# A helical minibinder against 8-oxo-dGTP diphosphatase

This site on a Bacteroidota 8-oxo-dGTP diphosphatase poses a problem of mixed chemistry. Hydrophobic side chains from strands and helices lie beside amides and carboxylates, so a binder must cover oily surface without leaving polar groups stripped of water and partners. Every structure and binding outcome here comes from computation rather than experiment.

Target sequence: MEKPIQVTCAIIIKNNLVLAAQRSESMHLPLSWEFPGGKLEESESEEECLKREILEELDIEVDIQEKLAHYNHQYSGKKPIELIPFVCHFASGKIFLKEHKRADWFTVEELKQLDWAAADIPVLDSFLELFQNQLS

Starting binder, 63 residues: SRRAATRRIEREHREYMAEQAGPIEREVARLVRGGMSPEEARKKVERKLRLAFLLFALAIPPQ

This is the structural model for those sequences.
Amino acid sequence: MEKPIQVTCAIIIKNNLVLAAQRSESMHLPLSWEFPGGKLEESESEEECLKREILEELDIEVDIQEKLAHYNHQYSGKKPIELIPFVCHFASGKIFLKEHKRADWFTVEELKQLDWAAADIPVLDSFLELFQNQLS
Amino acid sequence: SRRAATRRIEREHREYMAEQAGPIEREVARLVRGGMSPEEARKKVERKLRLAFLLFALAIPPQ
């Protein structure tokens, strides 16, 4: 059986806004939006991976607050992936994009309007449920 | 009088803040009763509170 590629992703909160990143035109799923992160390497924990990838991709640091449920996805012709999402608080730094076309801060309502990569949709829904439950 | 109004507002603010602290102390006590060290319990509860505050902040309209 084929093991999924484990991929961390970060839902980063700063003030009343959430970070989302737009994939570049040269990437698979070009111009779609995602929560930034990356492939878990053998020698690191999930939290180490998340912080490393966010620093590498965006040049910022985050504090991890909560881990959400994992979600499996398989794009046509690709190995299956397992998304490992974390809710994070922005800690420091100034966004500098290495690979993404854009990264912007959005309200929760604006997040819902983005053209999300399919794998990220269950992660977004999980986060929105957490948000709604906290307001109740 | 102005002094009376100020004392009322300060009391209301104090009562509001105390309402936020109550769940903290109850959860810390619960975790300690379950065997967690007081230091570890407080750290865990503080992390959860930061999450709750972050989520609450998301409900604030943008400028």

The binder's second helix initially supplies most contacts, through Arg47, Leu51, Leu54, Leu55, Leu58 and Ala59. Each variant is built on the running best, and its changes carry forward only if it takes that place.

## The face of the second helix

Binding after changing arginine 50 to leucine and leucine 54 to glutamate is predicted to deteriorate. Binder Arg50 only grazes target Gln65, while Leu54 rests against target Ile13, Gln65 and His89. The variant cannot be placed reliably. Burying a carboxylate beside an isoleucine is a plausible cost, though the two changes cannot be separated.

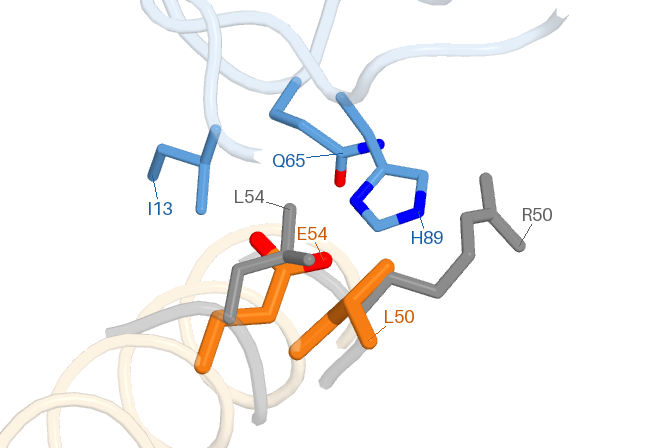
Leucine 54 to glutamate and arginine 50 to leucine (old side chains gray, new orange), with target Ile13, Gln65 and His89 in blue. Here and below, any dashes link polar atoms that lie close in one sampled model; a bond that most other predictions lack is treated as absent in the text.

Relative to the running best, arginine 47 to tyrosine with isoleucine 60 to methionine is expected to bind worse. Binder Arg47 lies against target Gln65, and Ile60 makes a backbone hydrogen bond to target Asn16. Methionine offers the same backbone, so suspicion falls on losing the flexible, charged arginine, but no dependable structure confirms this.

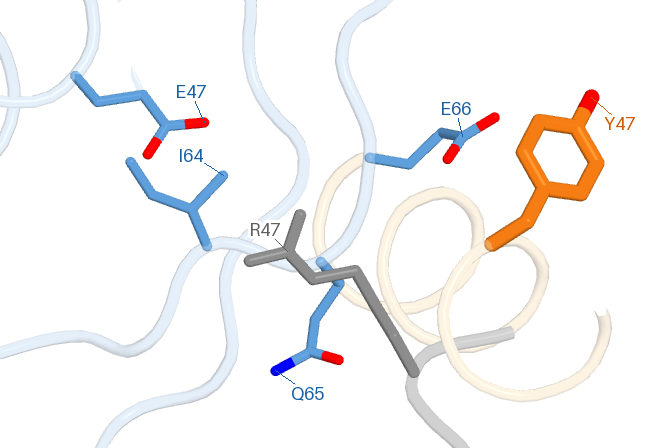
Arginine 47 to tyrosine, overlaid on the earlier pose, with target Glu47, Ile64, Gln65 and Glu66.

With leucine 58 to tyrosine and isoleucine 60 to threonine, the binder is predicted to hold less tightly, and its position becomes uncertain. Binder Leu58 nestles among target Ile13, Asn16, Leu17, Val18, Val108, Phe127 and Phe131. This largely hydrophobic pocket may not accommodate a ring bearing a hydroxyl, although the change in the binder's loop could also contribute.

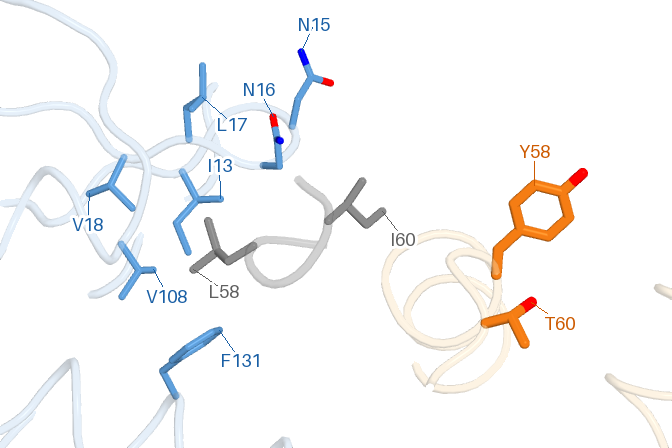
Leucine 58 to tyrosine and isoleucine 60 to threonine, overlaid on the earlier pose, with target Ile13, Asn16, Val18 and Phe131.

## The polar rim

For arginine 50 to valine with phenylalanine 56 to leucine, the computed verdict is a large gain, and both changes carry forward. Binder Val50 packs against target Gln65, and Leu56 reaches target Gln134, whereas phenylalanine had no stable contact.

Binder Leu54 loses its contact with target Gln65, but binder Arg47 gains a salt bridge with target Glu47, plus packing against target Ile64 and a hydrogen bond to its backbone. The smaller side chains may let the helix settle differently, a reason always to look beyond the changed residues.

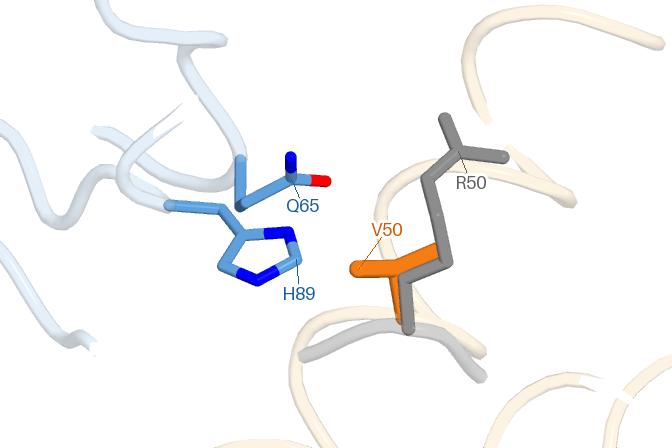
Arginine 50 to valine, with target Gln65 and His89.

As far as binding goes, alanine 5 to asparagine with leucine 49 to alanine is predicted to be beneficial, and both are kept. Asn5, on the binder's first helix, hydrogen bonds to target Asn16, which alanine's methyl group cannot do. Position 49 has no lasting target contact either way, but neighbouring Lys48 gains a salt bridge with target Glu66. Either new interaction could help.

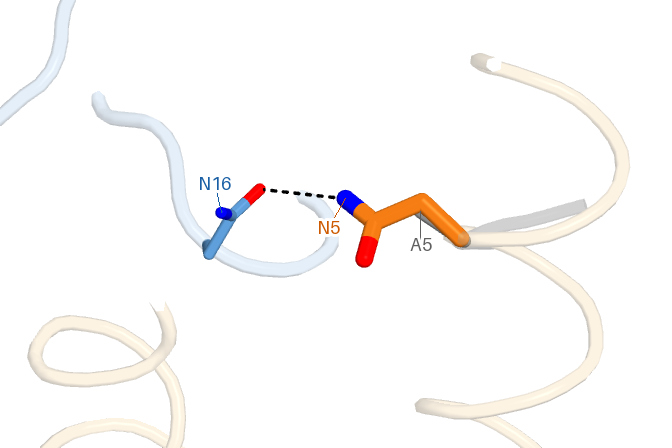
Alanine 5 to asparagine, with target Asn16.

After arginine 47 to leucine and alanine 59 to leucine, predicted binding deteriorates sharply, with no reliable placement. Leucine cannot reproduce the binder arginine's salt bridge to target Glu47 or its hydrogen bond to Ile64. Binder Ala59 already touches target Phe131, so extra bulk there may also interfere.

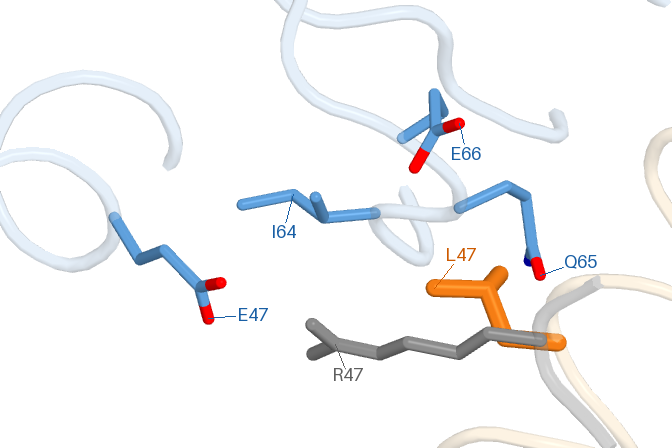
Arginine 47 to leucine, overlaid on the earlier pose, with target Glu47, Ile64 and Gln65.

Compared with the running best, alanine 4 to glutamate with threonine 6 to glutamate is expected to bind better, and both carry forward. Binder position 4 makes no steady contact before or after. Glu6 still rests on target Asn15 but lacks threonine's hydrogen bond to it. The contacts do not explain this gain.

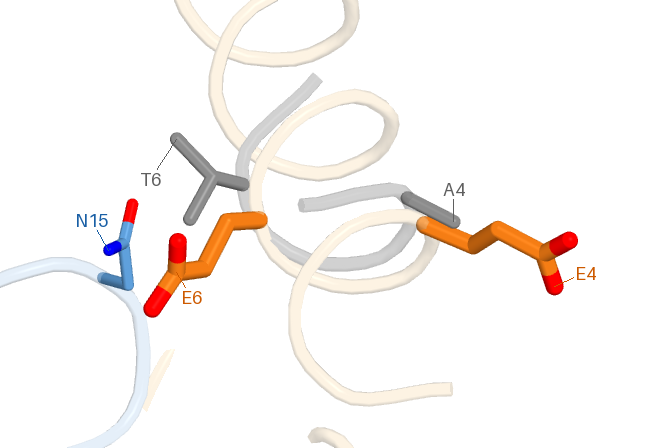
Threonine 6 to glutamate and alanine 4 to glutamate, with target Asn15.

## Along the target's last helix

With leucine 55 to lysine and leucine 58 to phenylalanine, the modelled binder holds far less tightly and finds no convincing position. Binder Leu55 normally meets target Leu130, Phe131 and Gln134. Lysine would bring charge to that mostly oily patch, while phenylalanine may be too broad and rigid for the pocket around binder Leu58.

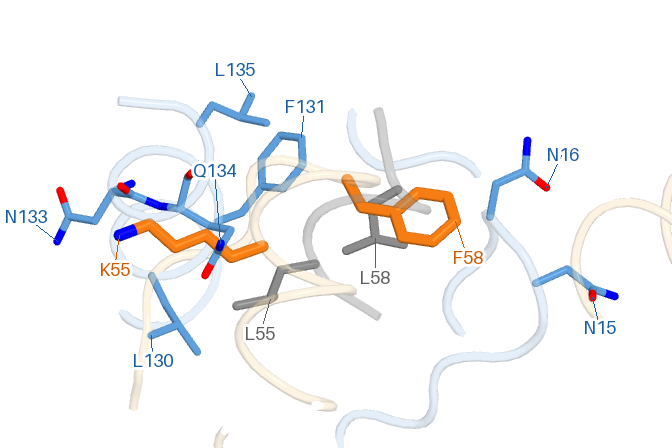
Leucine 58 to phenylalanine and leucine 55 to lysine, overlaid on the earlier pose, with target Asn16, Leu130, Phe131 and Gln134.

For leucine 55 to methionine with alanine 59 to tryptophan, the predicted verdict is a large loss. Both original binder residues touch target Phe131, and both replacements are hydrophobic, so shape is the likelier problem. Tryptophan may not fit where a methyl group sat, though the new structure is too uncertain to tell.

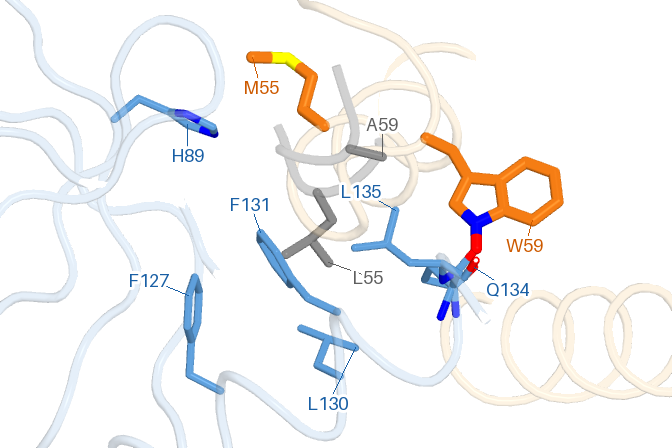
Leucine 55 to methionine and alanine 59 to tryptophan, with target Phe127, Leu130, Phe131 and Gln134.

In terms of computed binding, alanine 52 to leucine with alanine 57 to valine is highly detrimental. Binder Ala52 only brushes target Gln134, as Ala57 does target Asn15 and Asn16. No trustworthy arrangement emerges with the larger pair, suggesting that at least one alanine is useful for being small.

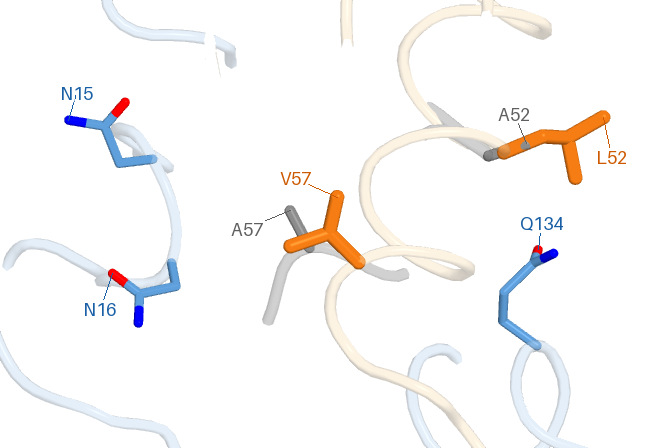
Alanine 57 to valine and alanine 52 to leucine, overlaid on the earlier pose, with target Asn15, Asn16 and Gln134.

## The first helix and the tail

Binding after glutamate 6 to glutamine and proline 61 to tyrosine is predicted to weaken. Binder Gln6 stays against target Asn15. Where proline hardly reached target Asn16, Tyr61 packs against it and makes a backbone hydrogen bond, while binder Ala59 gains contact with target Leu135.

However, binder Ile60 loses its hydrogen bond to target Asn16, and binder Leu56 and Pro62 leave target Gln134 and Thr107, respectively. The new contacts may not repay those displaced, or the lost charge at position 6 may matter.

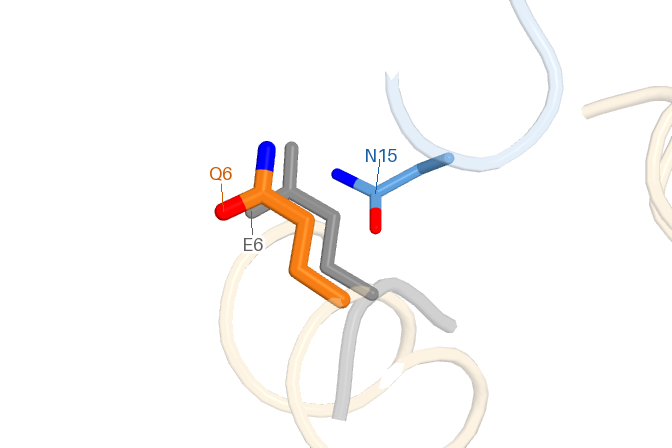
Glutamate 6 to glutamine, with target Asn15.

Against the running best, glutamate 10 to glutamine with histidine 13 to tyrosine is expected to bind much worse. Binder Glu10 and His13 lightly touch target Asn15 and His89, respectively. Neither replacement holds a contact, and the binder shifts on the target. Such faint original contacts do little to explain so large a loss.

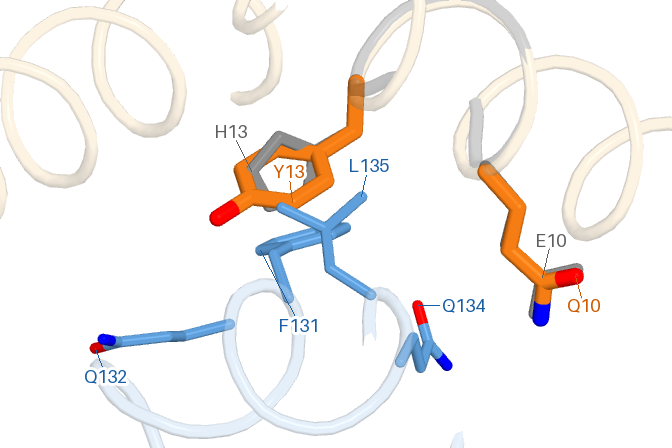
Histidine 13 to tyrosine and glutamate 10 to glutamine, with the old binder overlaid on the new pose, and target Phe131, Gln132, Gln134 and Leu135.

## Across both binder helices

With alanine 52 to methionine and leucine 54 to serine, the binder is predicted to bind far less tightly. Binder Met52 packs against target Gln134, while Ser54 keeps target Ile13 but loses His89. Binder Arg47 loses its salt bridge and its packing against target Ile64, and binder Glu6 leaves target Asn15. Like the earlier glutamate variant, this suggests that position 54 needs hydrophobic bulk.

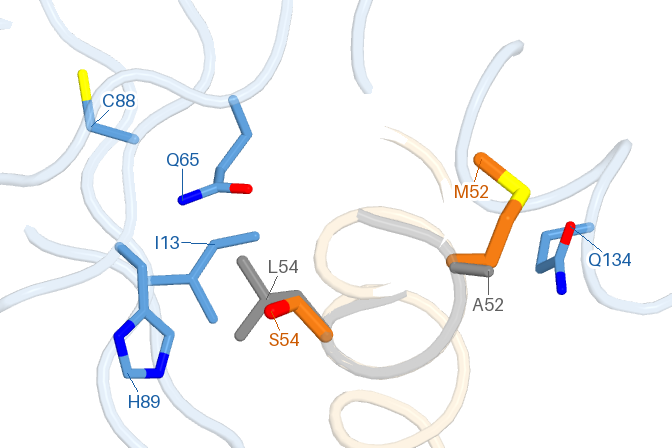
Leucine 54 to serine and alanine 52 to methionine, with target Ile13, His89 and Gln134.

For isoleucine 9 to valine with lysine 48 to leucine, the modelled verdict is a heavy loss. The shorter binder Val9 reaches target Asn15 but no longer Asn16, and Leu48 cannot form the salt bridge with target Glu66. Binder Arg47 also stops packing against target Ile64. A hydrogen bond from binder Asn5 to target Asn16, by now absent in the running best, returns but apparently cannot compensate.

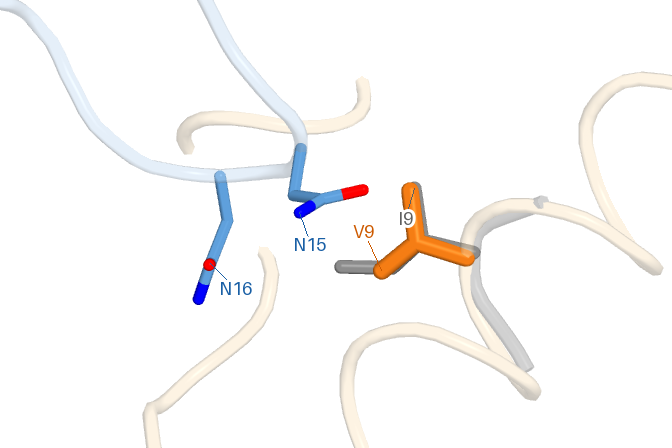
Isoleucine 9 to valine, with target Asn15 and Asn16.

As far as predicted binding goes, arginine 7 to glutamate with histidine 13 to glutamine is neutral, and neither is kept. Binder position 7 has no steady target contact with either charge, and Gln13 skims target His89 as histidine did. Both changes seem peripheral enough to be tolerated.

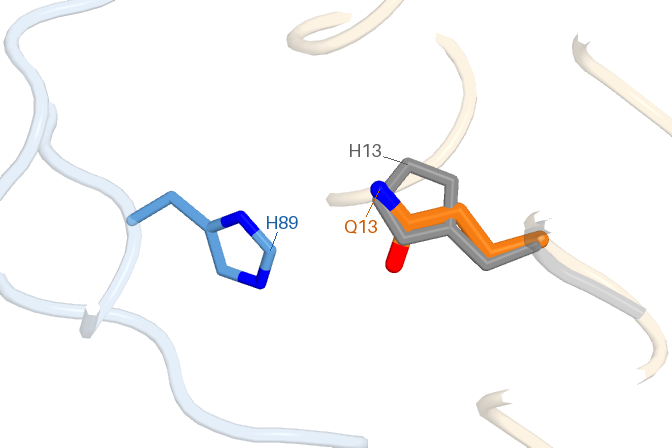
Histidine 13 to glutamine, with target His89.

After glutamate 6 to tyrosine and histidine 13 to glutamate, computed binding deteriorates. Binder Tyr6 still lies against target Asn15 and Glu13 still grazes target His89, so the contacts offer no explanation. Both variants that remove Glu6 fare worse, hinting at a role for its charge, but each includes another change.

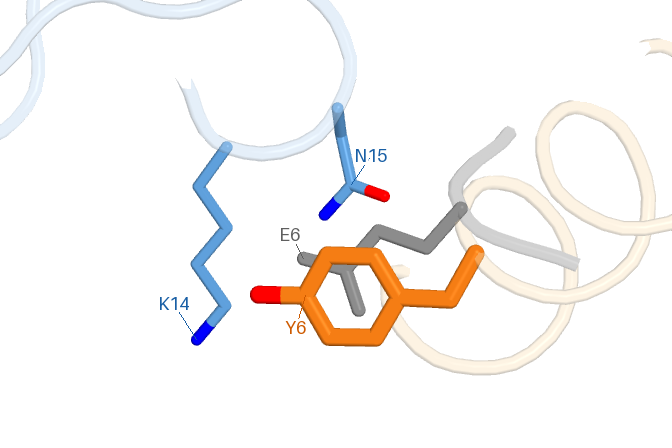
Glutamate 6 to tyrosine, with target Lys14 and Asn15.

Relative to the running best, leucine 56 to methionine with leucine 58 to valine is predicted to bind far worse, leaving the complex poorly defined. Valine is shorter than leucine and less suited to helices, so it may underfill the target's pocket. Methionine could also disturb the contact with target Gln134.

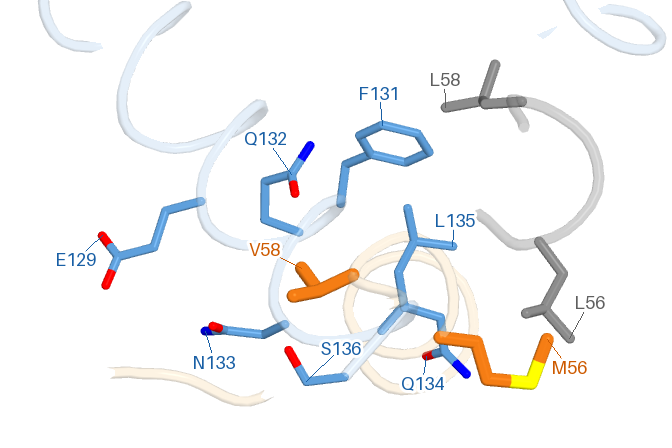
Leucine 58 to valine and leucine 56 to methionine, overlaid on the earlier pose, with target Phe131, Gln134 and Leu135.

## The whole interface

The best design overall combines alanine 4 to glutamate, alanine 5 to asparagine, threonine 6 to glutamate, leucine 49 to alanine, arginine 50 to valine and phenylalanine 56 to leucine. Its interface is confidently modelled, and its predicted binding is far better than the starting design's.

Final sequence: SRRENERRIEREHREYMAEQAGPIEREVARLVRGGMSPEEARKKVERKAVLAFLLLALAIPPQ

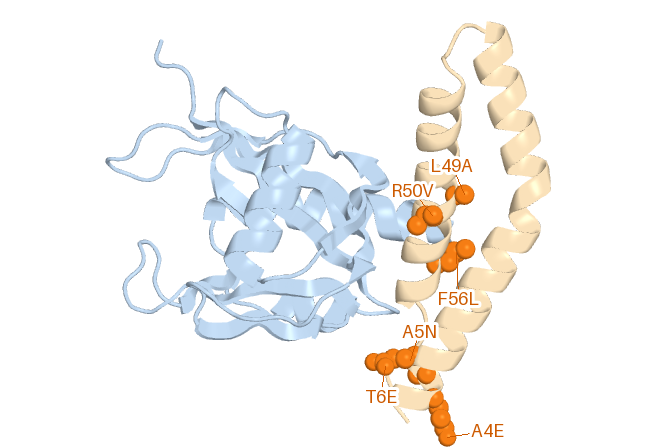
The final complex, with the target pale blue, the binder pale orange and side chains that differ from the start as orange spheres.

Because the changes come in pairs, preferences at single positions remain inferences. The predictions favor a hydrophobic binder face built from Leu51 and Leu54 on the target's strands, Leu55 on its last helix and Leu58 in the pocket between them. They favor compact Val50 and Leu56 alongside, with small alanines at 52, 57 and 59.

At the rim, they favor positive binder residues, Arg47 and Lys48, opposite target Glu47 and Glu66. Binder Glu6, Ile9 and the backbone of Ile60 engage the target's Asn15 and Asn16 loop. The changes to avoid, on these predictions, are polar or charged residues at 54 and 55, larger or smaller substitutes for Leu58, added bulk at the interface alanines, and hydrophobic replacements for the salt-bridging side chains.